The starting design was a helical minibinder of 63 residues, modelled against a RimJ/RimL family protein N-acetyltransferase from Micrococcus.

Target sequence: MTGTARAQLRPLHSDDADAVLEGFRSDPVGMARQGDVSDEASARAYVDRMLESEATDAVAVVDPATDRLIGLVTVVRDEENRSGWFSYWLNSAWRGDAIMARAAATVADAELAEGGLERLELGHRANNPTSGSVARAAGFLHEGTQRGHFLIDGRRQDVHLYGRLPSDPQPAEKVRPLPWASDERPWSGR

Starting design: SDEEAIEKFYRMLVEGKADPAEIAIRLDSYKNPKDLLERLAQKLKDEGKESPETAFVFRALLR

Folding the sequences together gives this model.
């Protein structure tokens, strides 16, 4: 990377709550599944719960110029199985330059190479195809579909399931990674 | 009551309106959080509403 990166990665910090609230407010409909975050108190609770969870790696996607959080990648760890459930979101004002895909790919690579996990998993509803595009760009492979899994507004919604192993081939057009702000990782104290 | 909390969280999960990890963490504010999490996981399973995500997340947090 020879220029200023548009985003970089660091662990979630306790003072990220106001930026998390801004992310939820940027797309209230699209963010509703991510949590019940509508004011300063609920944003604080969201961040505190993520930081207090010993099973959760929480990685902030940040603006390098300000260190302000613009998105989140989370991995819920099953330590006995050495596997992780992968989730992500991005403040809608920061869509572009494949930021979410690059963040997801970078975190997935790090979790499998140095985070101690041997498998990552995720799922997304069929009516959120952008989440699937991010998953494929991050090197996840489609593993199945739960047909009609949710009943939402009178319609059955499929859920597509993805997995990633350390031995999986890299995507043909691997997205450019994001830099980390430092050597600090959420899994370092594990 | 504990049963009212389980029913509320169950409905949120089935309706696709909640992050399972956030729900599980909210249970830490209750007297017996692992018991409530186990009961919620069992209710999803008994009613045929378990998903790969809820199964994964709740197993990970109950270990």
């Amino acid at each position: 990377m020879t220029g200023t990166a548009r985003a970089q990665l660091r662990p979630l910090h306790s003072d990220d709550a106001d930026a998390v609230l801004e992310g939820f407010r940027s797309d209230p409909v699209g963010m509703a599944r991510q949590g019940d975050v509508s004011d300063e108190a609920s944003a604080r609770a969201y961040v505190d719960r993520m930081l207090e969870s010993e099973a959760t790696d929480a990685v902030a996607v940040v603006d390098p110029a300000t260190d302000r959080l613009i998105g989140l990648v989370t991995v819920v760890r099953d330590e006995e199985n050495r596997s992780g459930w992968f989730s992500y979101w991005l403040n809608s004002a920061w869509r572009g330059d494949a930021i979410m895909a690059r963040a997801a790919a970078t975190v997935a690579d790090a979790e499998l190479a140095e985070g101690g996990l041997e498998r990552l998993e995720l799922g997304h509803r069929a009516n959120n195809p952008t989440s699937g595009s991010v998953a494929r760009a991050a090197g996840f492979l489609h593993e199945g579909t739960q047909r009609g899994h949710f009943l939402i507004d009178g319609r059955r919604q499929d859920v597509h399931l993805y997995g990633r192993l350390p031995s999986d081939p890299q995507p043909a057009e691997k997205v450019r990674p994001l830099p980390w702000a430092s050597d600090e990782r959420p899994w370092s104290g594990r | 009551s504990d049963e009212e909390a389980i029913e509320k969280f169950y409905r949120m999960l089935v309706e696709g309106k909640a992050d399972p990890a956030e729900i599980a963490i909210r249970l830490d504010s209750y007297k017996n959080p692992k018991d409530l999490l186990e009961r919620l996981a069992q209710k999803l399973k008994d009613e045929g509403k378990e998903s790969p995500e809820t199964a994964f997340v709740f197993r990970a947090l109950l270990r």

All structures and outcomes described here were computed, and binding was never measured.

The binder's helix 4 lay across a stretch of target strands. Its P52, E53, F56 and V57 gathered around target W85, while E53 and R59 formed salt bridges with target R33 and D78, respectively. On helix 2, E22 paired with target R49 and R26 with target D36. In the preceding loop, the backbones of G16 and D19 made hydrogen bonds to target R125 and R33.

## Mutant 1: E53L and F56A

E53L removed the charge that paired with target R33, and F56A removed a ring that lay against target D78, S83, G84, W85 and E121. Predicted binding was far weaker than for the starting design. The binder could not be placed reliably, plausibly because it had lost both a salt bridge and a broad packing surface.

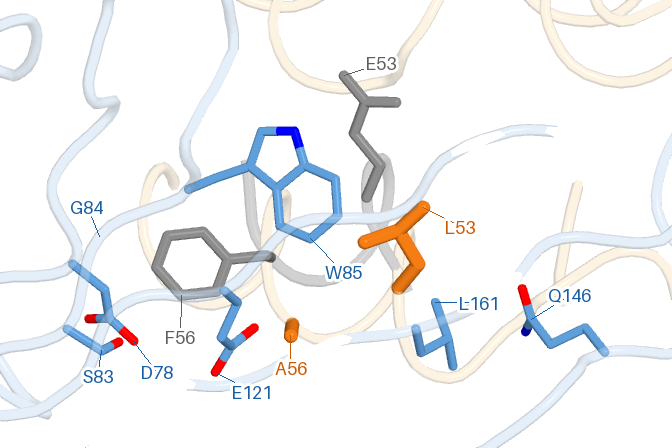
F56A and E53L near target D78, W85 and E121, with old side chains in gray, new ones in orange and target residues in blue. These views use one predicted model apiece and draw its polar contacts as dashes; some don't hold up in repeat predictions, and the text doesn't count them.

## Mutant 2: F56L and A60K

F56L exchanged the same ring for a branched aliphatic group, and A60K lengthened a small residue resting on target D78. The mutant scored far below the starting design, with no dependable binding geometry. Leucine may have been a poor substitute for a flat ring, or lysine too bulky despite the nearby acid.

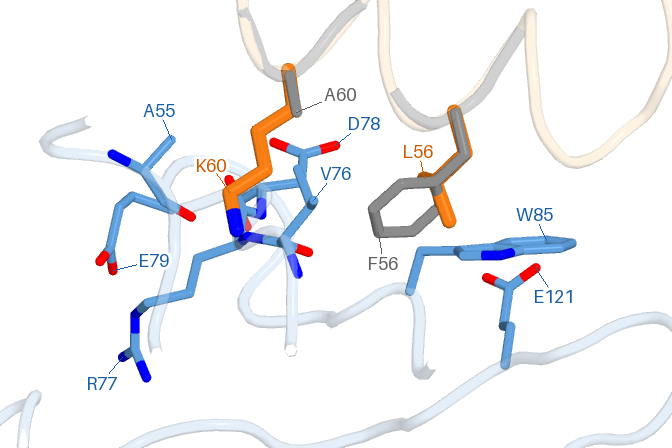
F56L and A60K laid onto the earlier design's pose, near target V76, D78, W85 and E121.

## Mutant 3: K49Q, E50Y and E53M

K49Q neutralized a positive charge close to target R156, E50Y replaced a residue that grazed target Q146 and H149, and E53M removed the partner of target R33. Predicted affinity decreased. Y50 made a backbone hydrogen bond to target H149 and M53 lay against target W85, but the binder shifted, losing the hydrogen bonds from G16 and D19 to target R125 and R33. The new contacts apparently did not repay those losses.

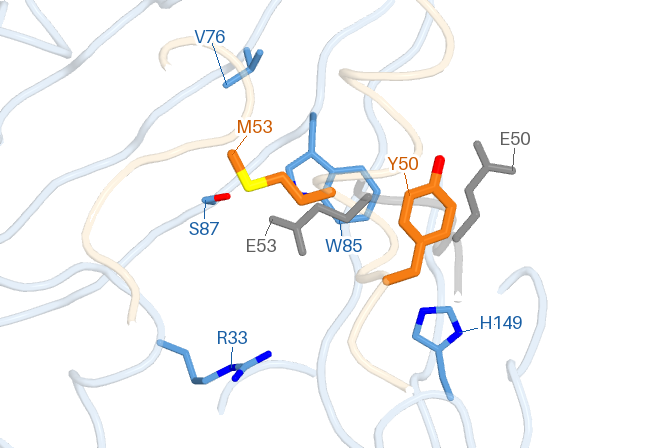
E53M and E50Y with target R33, W85 and H149.

## Mutant 4: E53M and R63N

E53M, at the position touching target R33 and W85, was combined with R63N, which shortened the terminal residue lying against target E80. The modelled interface deteriorated sharply, leaving the binder's position uncertain. Both replacements removed a charge complementary to its target neighbour, and either could have contributed.

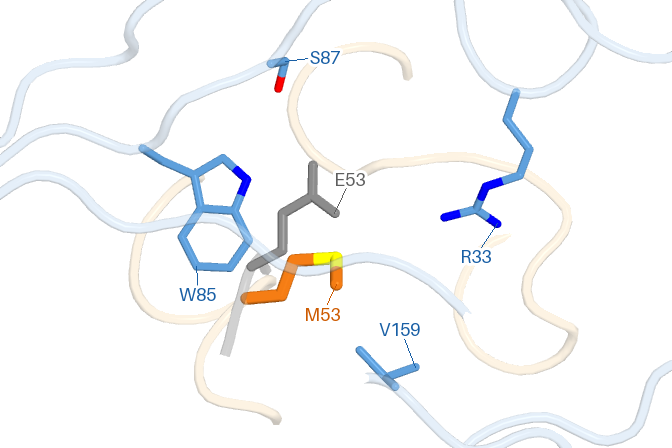
E53M with target R33, W85, S87 and V159.

## Mutant 5: A18Q and P52W

A18Q enlarged a loop residue that brushed target R33, while P52W put an indole where proline fitted among target W85, Q146 and L161. Predicted binding was much weaker, and no trustworthy arrangement emerged. Crowding at either site was a possible cause.

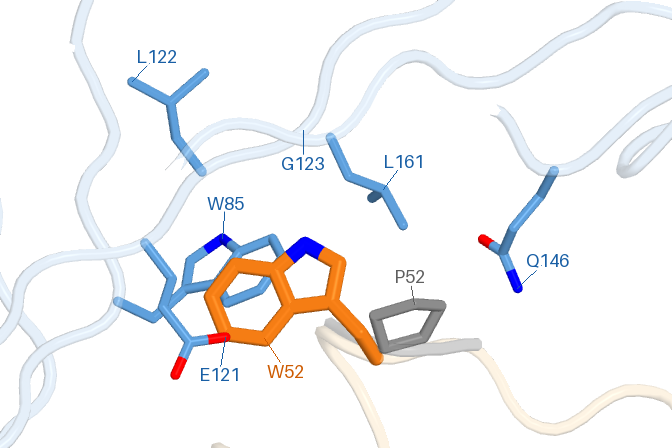
P52W laid onto the earlier design's pose, among target W85, E121, Q146 and L161.

## Mutant 6: K17R, K49Q and V57I

K17R altered a residue at the fringe of target A32, R33 and R125. K49Q removed the like charge near target R156, and V57I added a carbon to a side chain touching target W85. This mutant scored above the starting design and became the running best, carrying all three replacements forward.

I57 reached target V76 as well as W85, whereas R17 stayed peripheral and Q49 had no persistent partner. Fuller hydrophobic packing and relief of charge repulsion were both reasonable explanations.

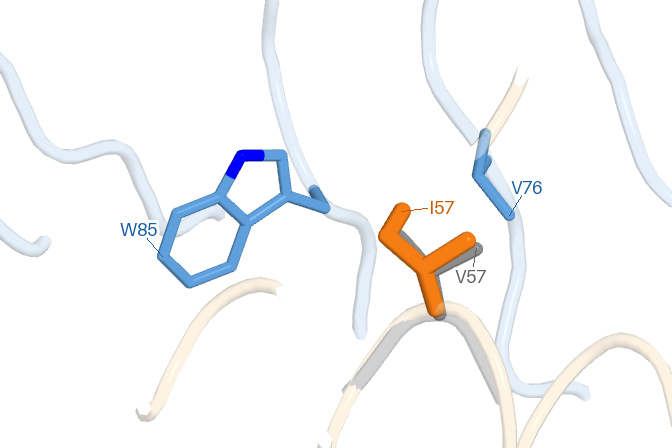
V57I with target V76 and W85.

## Mutant 7: K45I and E53M

K45I changed a helix 3 residue with no lasting target contact. E53M replaced a glutamate that, in the running best, touched target W85 but no longer bridged to target R33. Predicted affinity decreased steeply. The complex was too uncertain for its contacts to explain why.

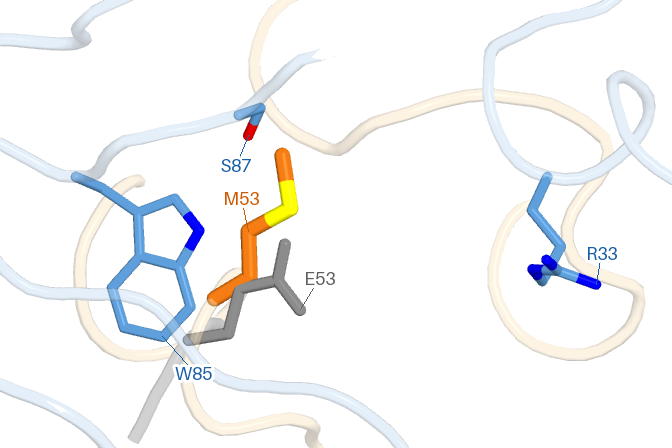
E53M beside target R33, W85 and S87.

## Mutant 8: R26K and F56M

R26K kept the charge of a residue only lightly engaged with target D36 and R49. F56M put a flexible thioether in place of the ring seated among target D78, W85 and E121. The result scored far below the running best and lacked a well-defined placement. As with alanine and leucine, this suggested a need for the ring, although F56 was never replaced alone.

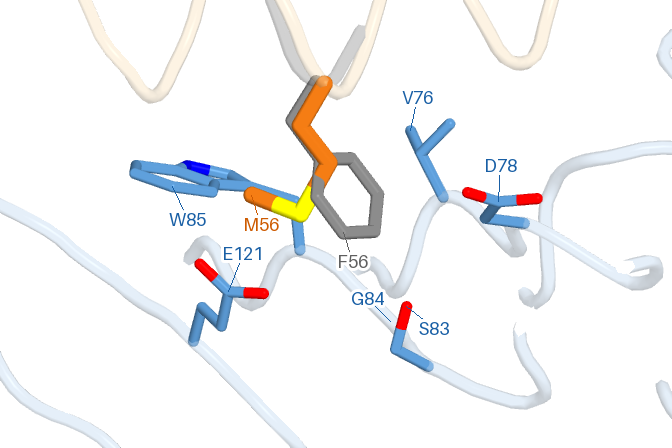
F56M laid onto the earlier design's pose, with target D78, S83, G84, W85 and E121.

## Mutant 9: N32G and E53M

N32G removed a loop side chain that had no regular target partner, and E53M again replaced the glutamate against target W85. The modelled interface improved, and both replacements joined the running best.

M53 kept the contact with target W85, and G32 remained outside the interface. Binder I25 gained target T56 and S29 gained target R49, while some contacts lapsed, including that of P52 with target W85. Methionine generally suits an aromatic neighbour, but E53M had also appeared in three mutants that scored lower. Its value probably depended on context, perhaps here on a more flexible loop.

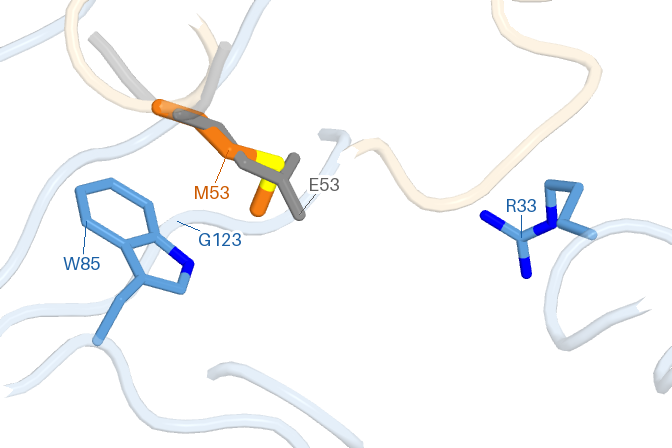
E53M with target R33, W85 and G123.

## Mutant 10: D19G and E50Y

D19G stripped the side chain from a residue whose backbone bonded to that of target R33, and E50Y changed one with no stable target contact. Predicted binding was weaker than for the running best.

G19 bonded to the backbones of both target R33 and Q34, and binder P20 and A21 reached the target strands. However, Y50 found no partner, and contacts with target G35, R49 and V76 were lost from binder E22, S29 and I57, respectively. These losses may have outweighed the gains.

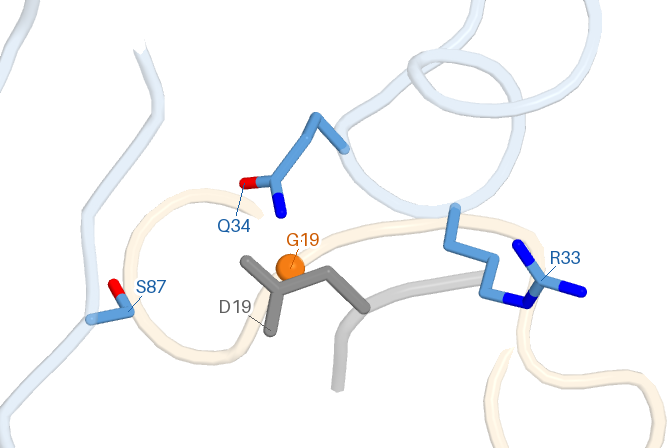
D19G with target R33, Q34 and S87.

## Mutant 11: R17K and S51T

R17K restored lysine at the edge of target A32 and R33, and S51T added a methyl group to a residue skimming target Q146 and H149. Predicted affinity was essentially unchanged, and neither replacement was kept. T51 sat more closely against target H149 while K17 stayed marginal, suggesting that both sites tolerated conservative changes.

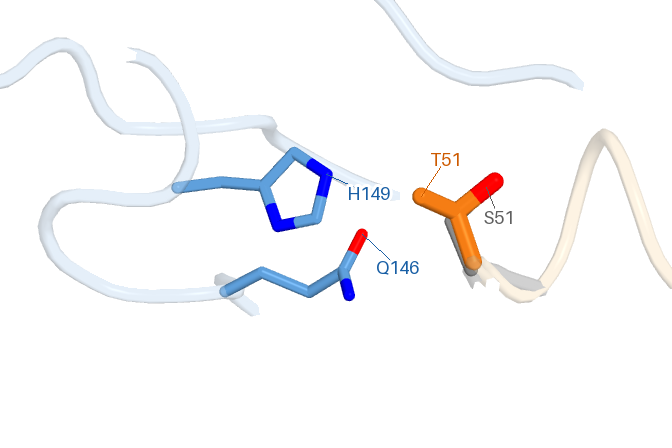
S51T with target Q146 and H149.

## Mutant 12: A18I and I57V

A18I placed a branched side chain where alanine had lightly touched target R33, and I57V trimmed the residue spanning target V76 and W85. The modelled interface deteriorated greatly, and the binder had no reliable position. Valine had been compatible with docking in the starting design, which cast some suspicion on bulk at position 18, though the effects were not separated.

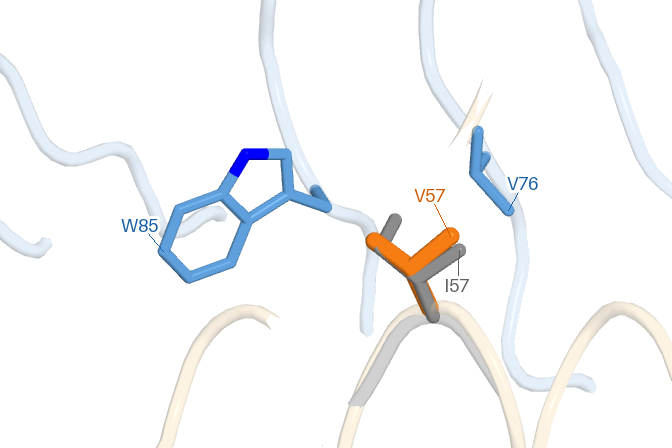
I57V with target V76 and W85.

## Mutant 13: D19M and S51E

D19M put a long nonpolar side chain on the residue hydrogen-bonded to the backbone of target R33. S51E introduced a charge where serine grazed target Q146 and H149. Much weaker predicted binding followed. With no credible geometry to inspect, the cause remained unresolved.

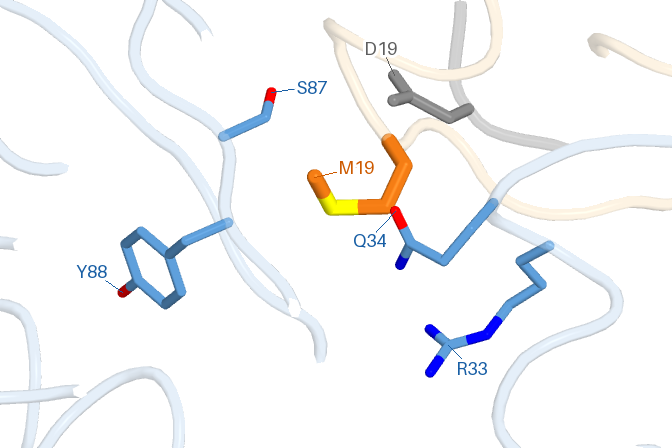
D19M laid onto the earlier design's pose, near target R33, Q34, S87 and Y88.

## Mutant 14: S1G and D19G

S1G changed the first residue, which had no sustained target contact, and D19G again removed the aspartate beside target R33. Predicted affinity increased, making this mutant the running best.

G1 stayed uninvolved, while G19 formed backbone hydrogen bonds with target R33 and Q34. Binder P20 settled against target W85 and S87, and A21 against target T74. E22 lost its salt bridge to target R49, but R26 also lost its unfavourable closeness to that arginine. Glycine probably let the loop approach more closely. Mutant 10 had made the same gains yet scored lower, so the accompanying replacement appeared to matter.

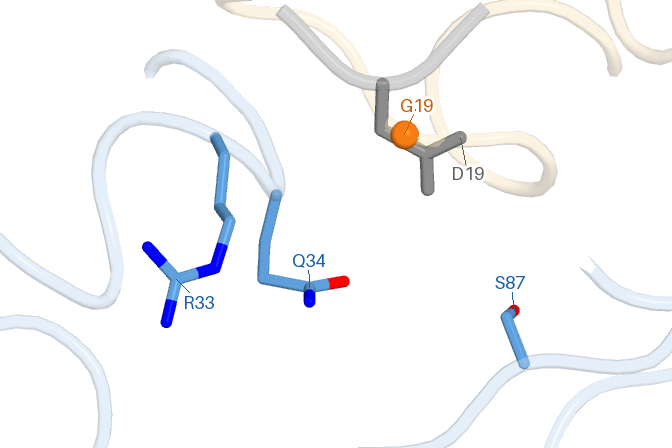
D19G beside target R33, Q34 and S87.

## Mutant 15: G16F and G19Q

G16F and G19Q added side chains to two glycines that bonded through their backbones, the first to target R125 and the second to target R33 and Q34. The mutant scored far below the running best.

F16 contacted target R33, R125, F150 and I152, but the hydrogen bonds to target R125 and Q34 disappeared. Binder P20 also lost target S87, and A21 lost target T74. The added bulk seemed to cost the loop its close backbone fit.

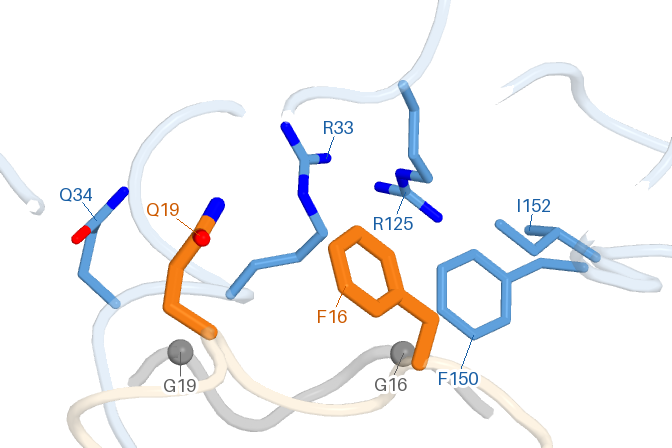
G16F and G19Q with target R33, Q34, R125, F150 and I152.

## Mutant 16: A18S, D46E and T54S

A18S added a hydroxyl to a residue loosely adjoining target A32 through G35, while D46E and T54S altered residues with no consistent target contact. Predicted binding was far weaker.

S18 only brushed target R33. Binder E22 regained its salt bridge to target R49, but G19 lost its bond to target Q34, P20 lost target S87 and I25 lost target Y46. A disturbed loop was a plausible cause, although indirect effects of the two helical replacements could not be excluded.

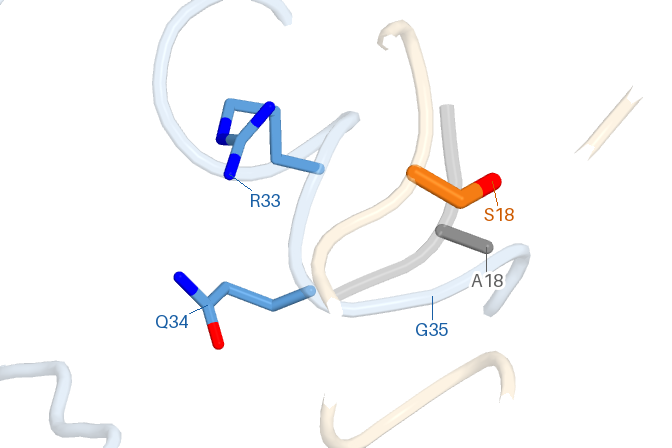
A18S with target R33, Q34 and G35.

## The final design

Mutant 14 was the best overall and scored far above the starting design, with a confidently predicted interface. It carried S1G, K17R, D19G, N32G, K49Q, E53M and V57I.

Final sequence: GDEEAIEKFYRMLVEGRAGPAEIAIRLDSYKGPKDLLERLAQKLKDEGQESPMTAFIFRALLR

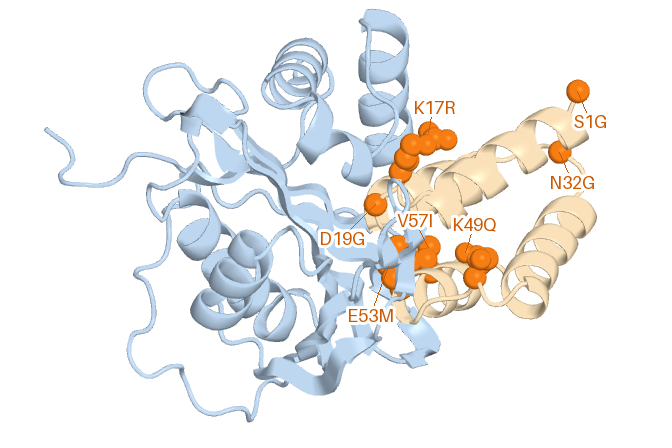
The final complex, with the target in pale blue, the binder in pale orange and side chains that differ from the start as orange spheres.

The predictions favored a largely nonpolar face on helix 4, with P52, M53 and aromatic F56 around target W85, and I57 against target V76. At its edge, positively charged R59 and small A60 met target D78. On helix 2, compact P20, A21 and A24 lay against the target strands, I25 met target Y46, R49 and M50, and D28 hydrogen-bonded to target S53.

In the binder's loop, the predictions favored minimal side chains: glycines at 16 and 19 for backbone hydrogen bonds to target R125, R33 and Q34, and alanine at 18. Because replacements always came in groups, these preferences remained inferences. The changes most worth avoiding were loss of the F56 ring and larger side chains at positions 16, 18 and 19, with more limited evidence against bulk at 52 and 60.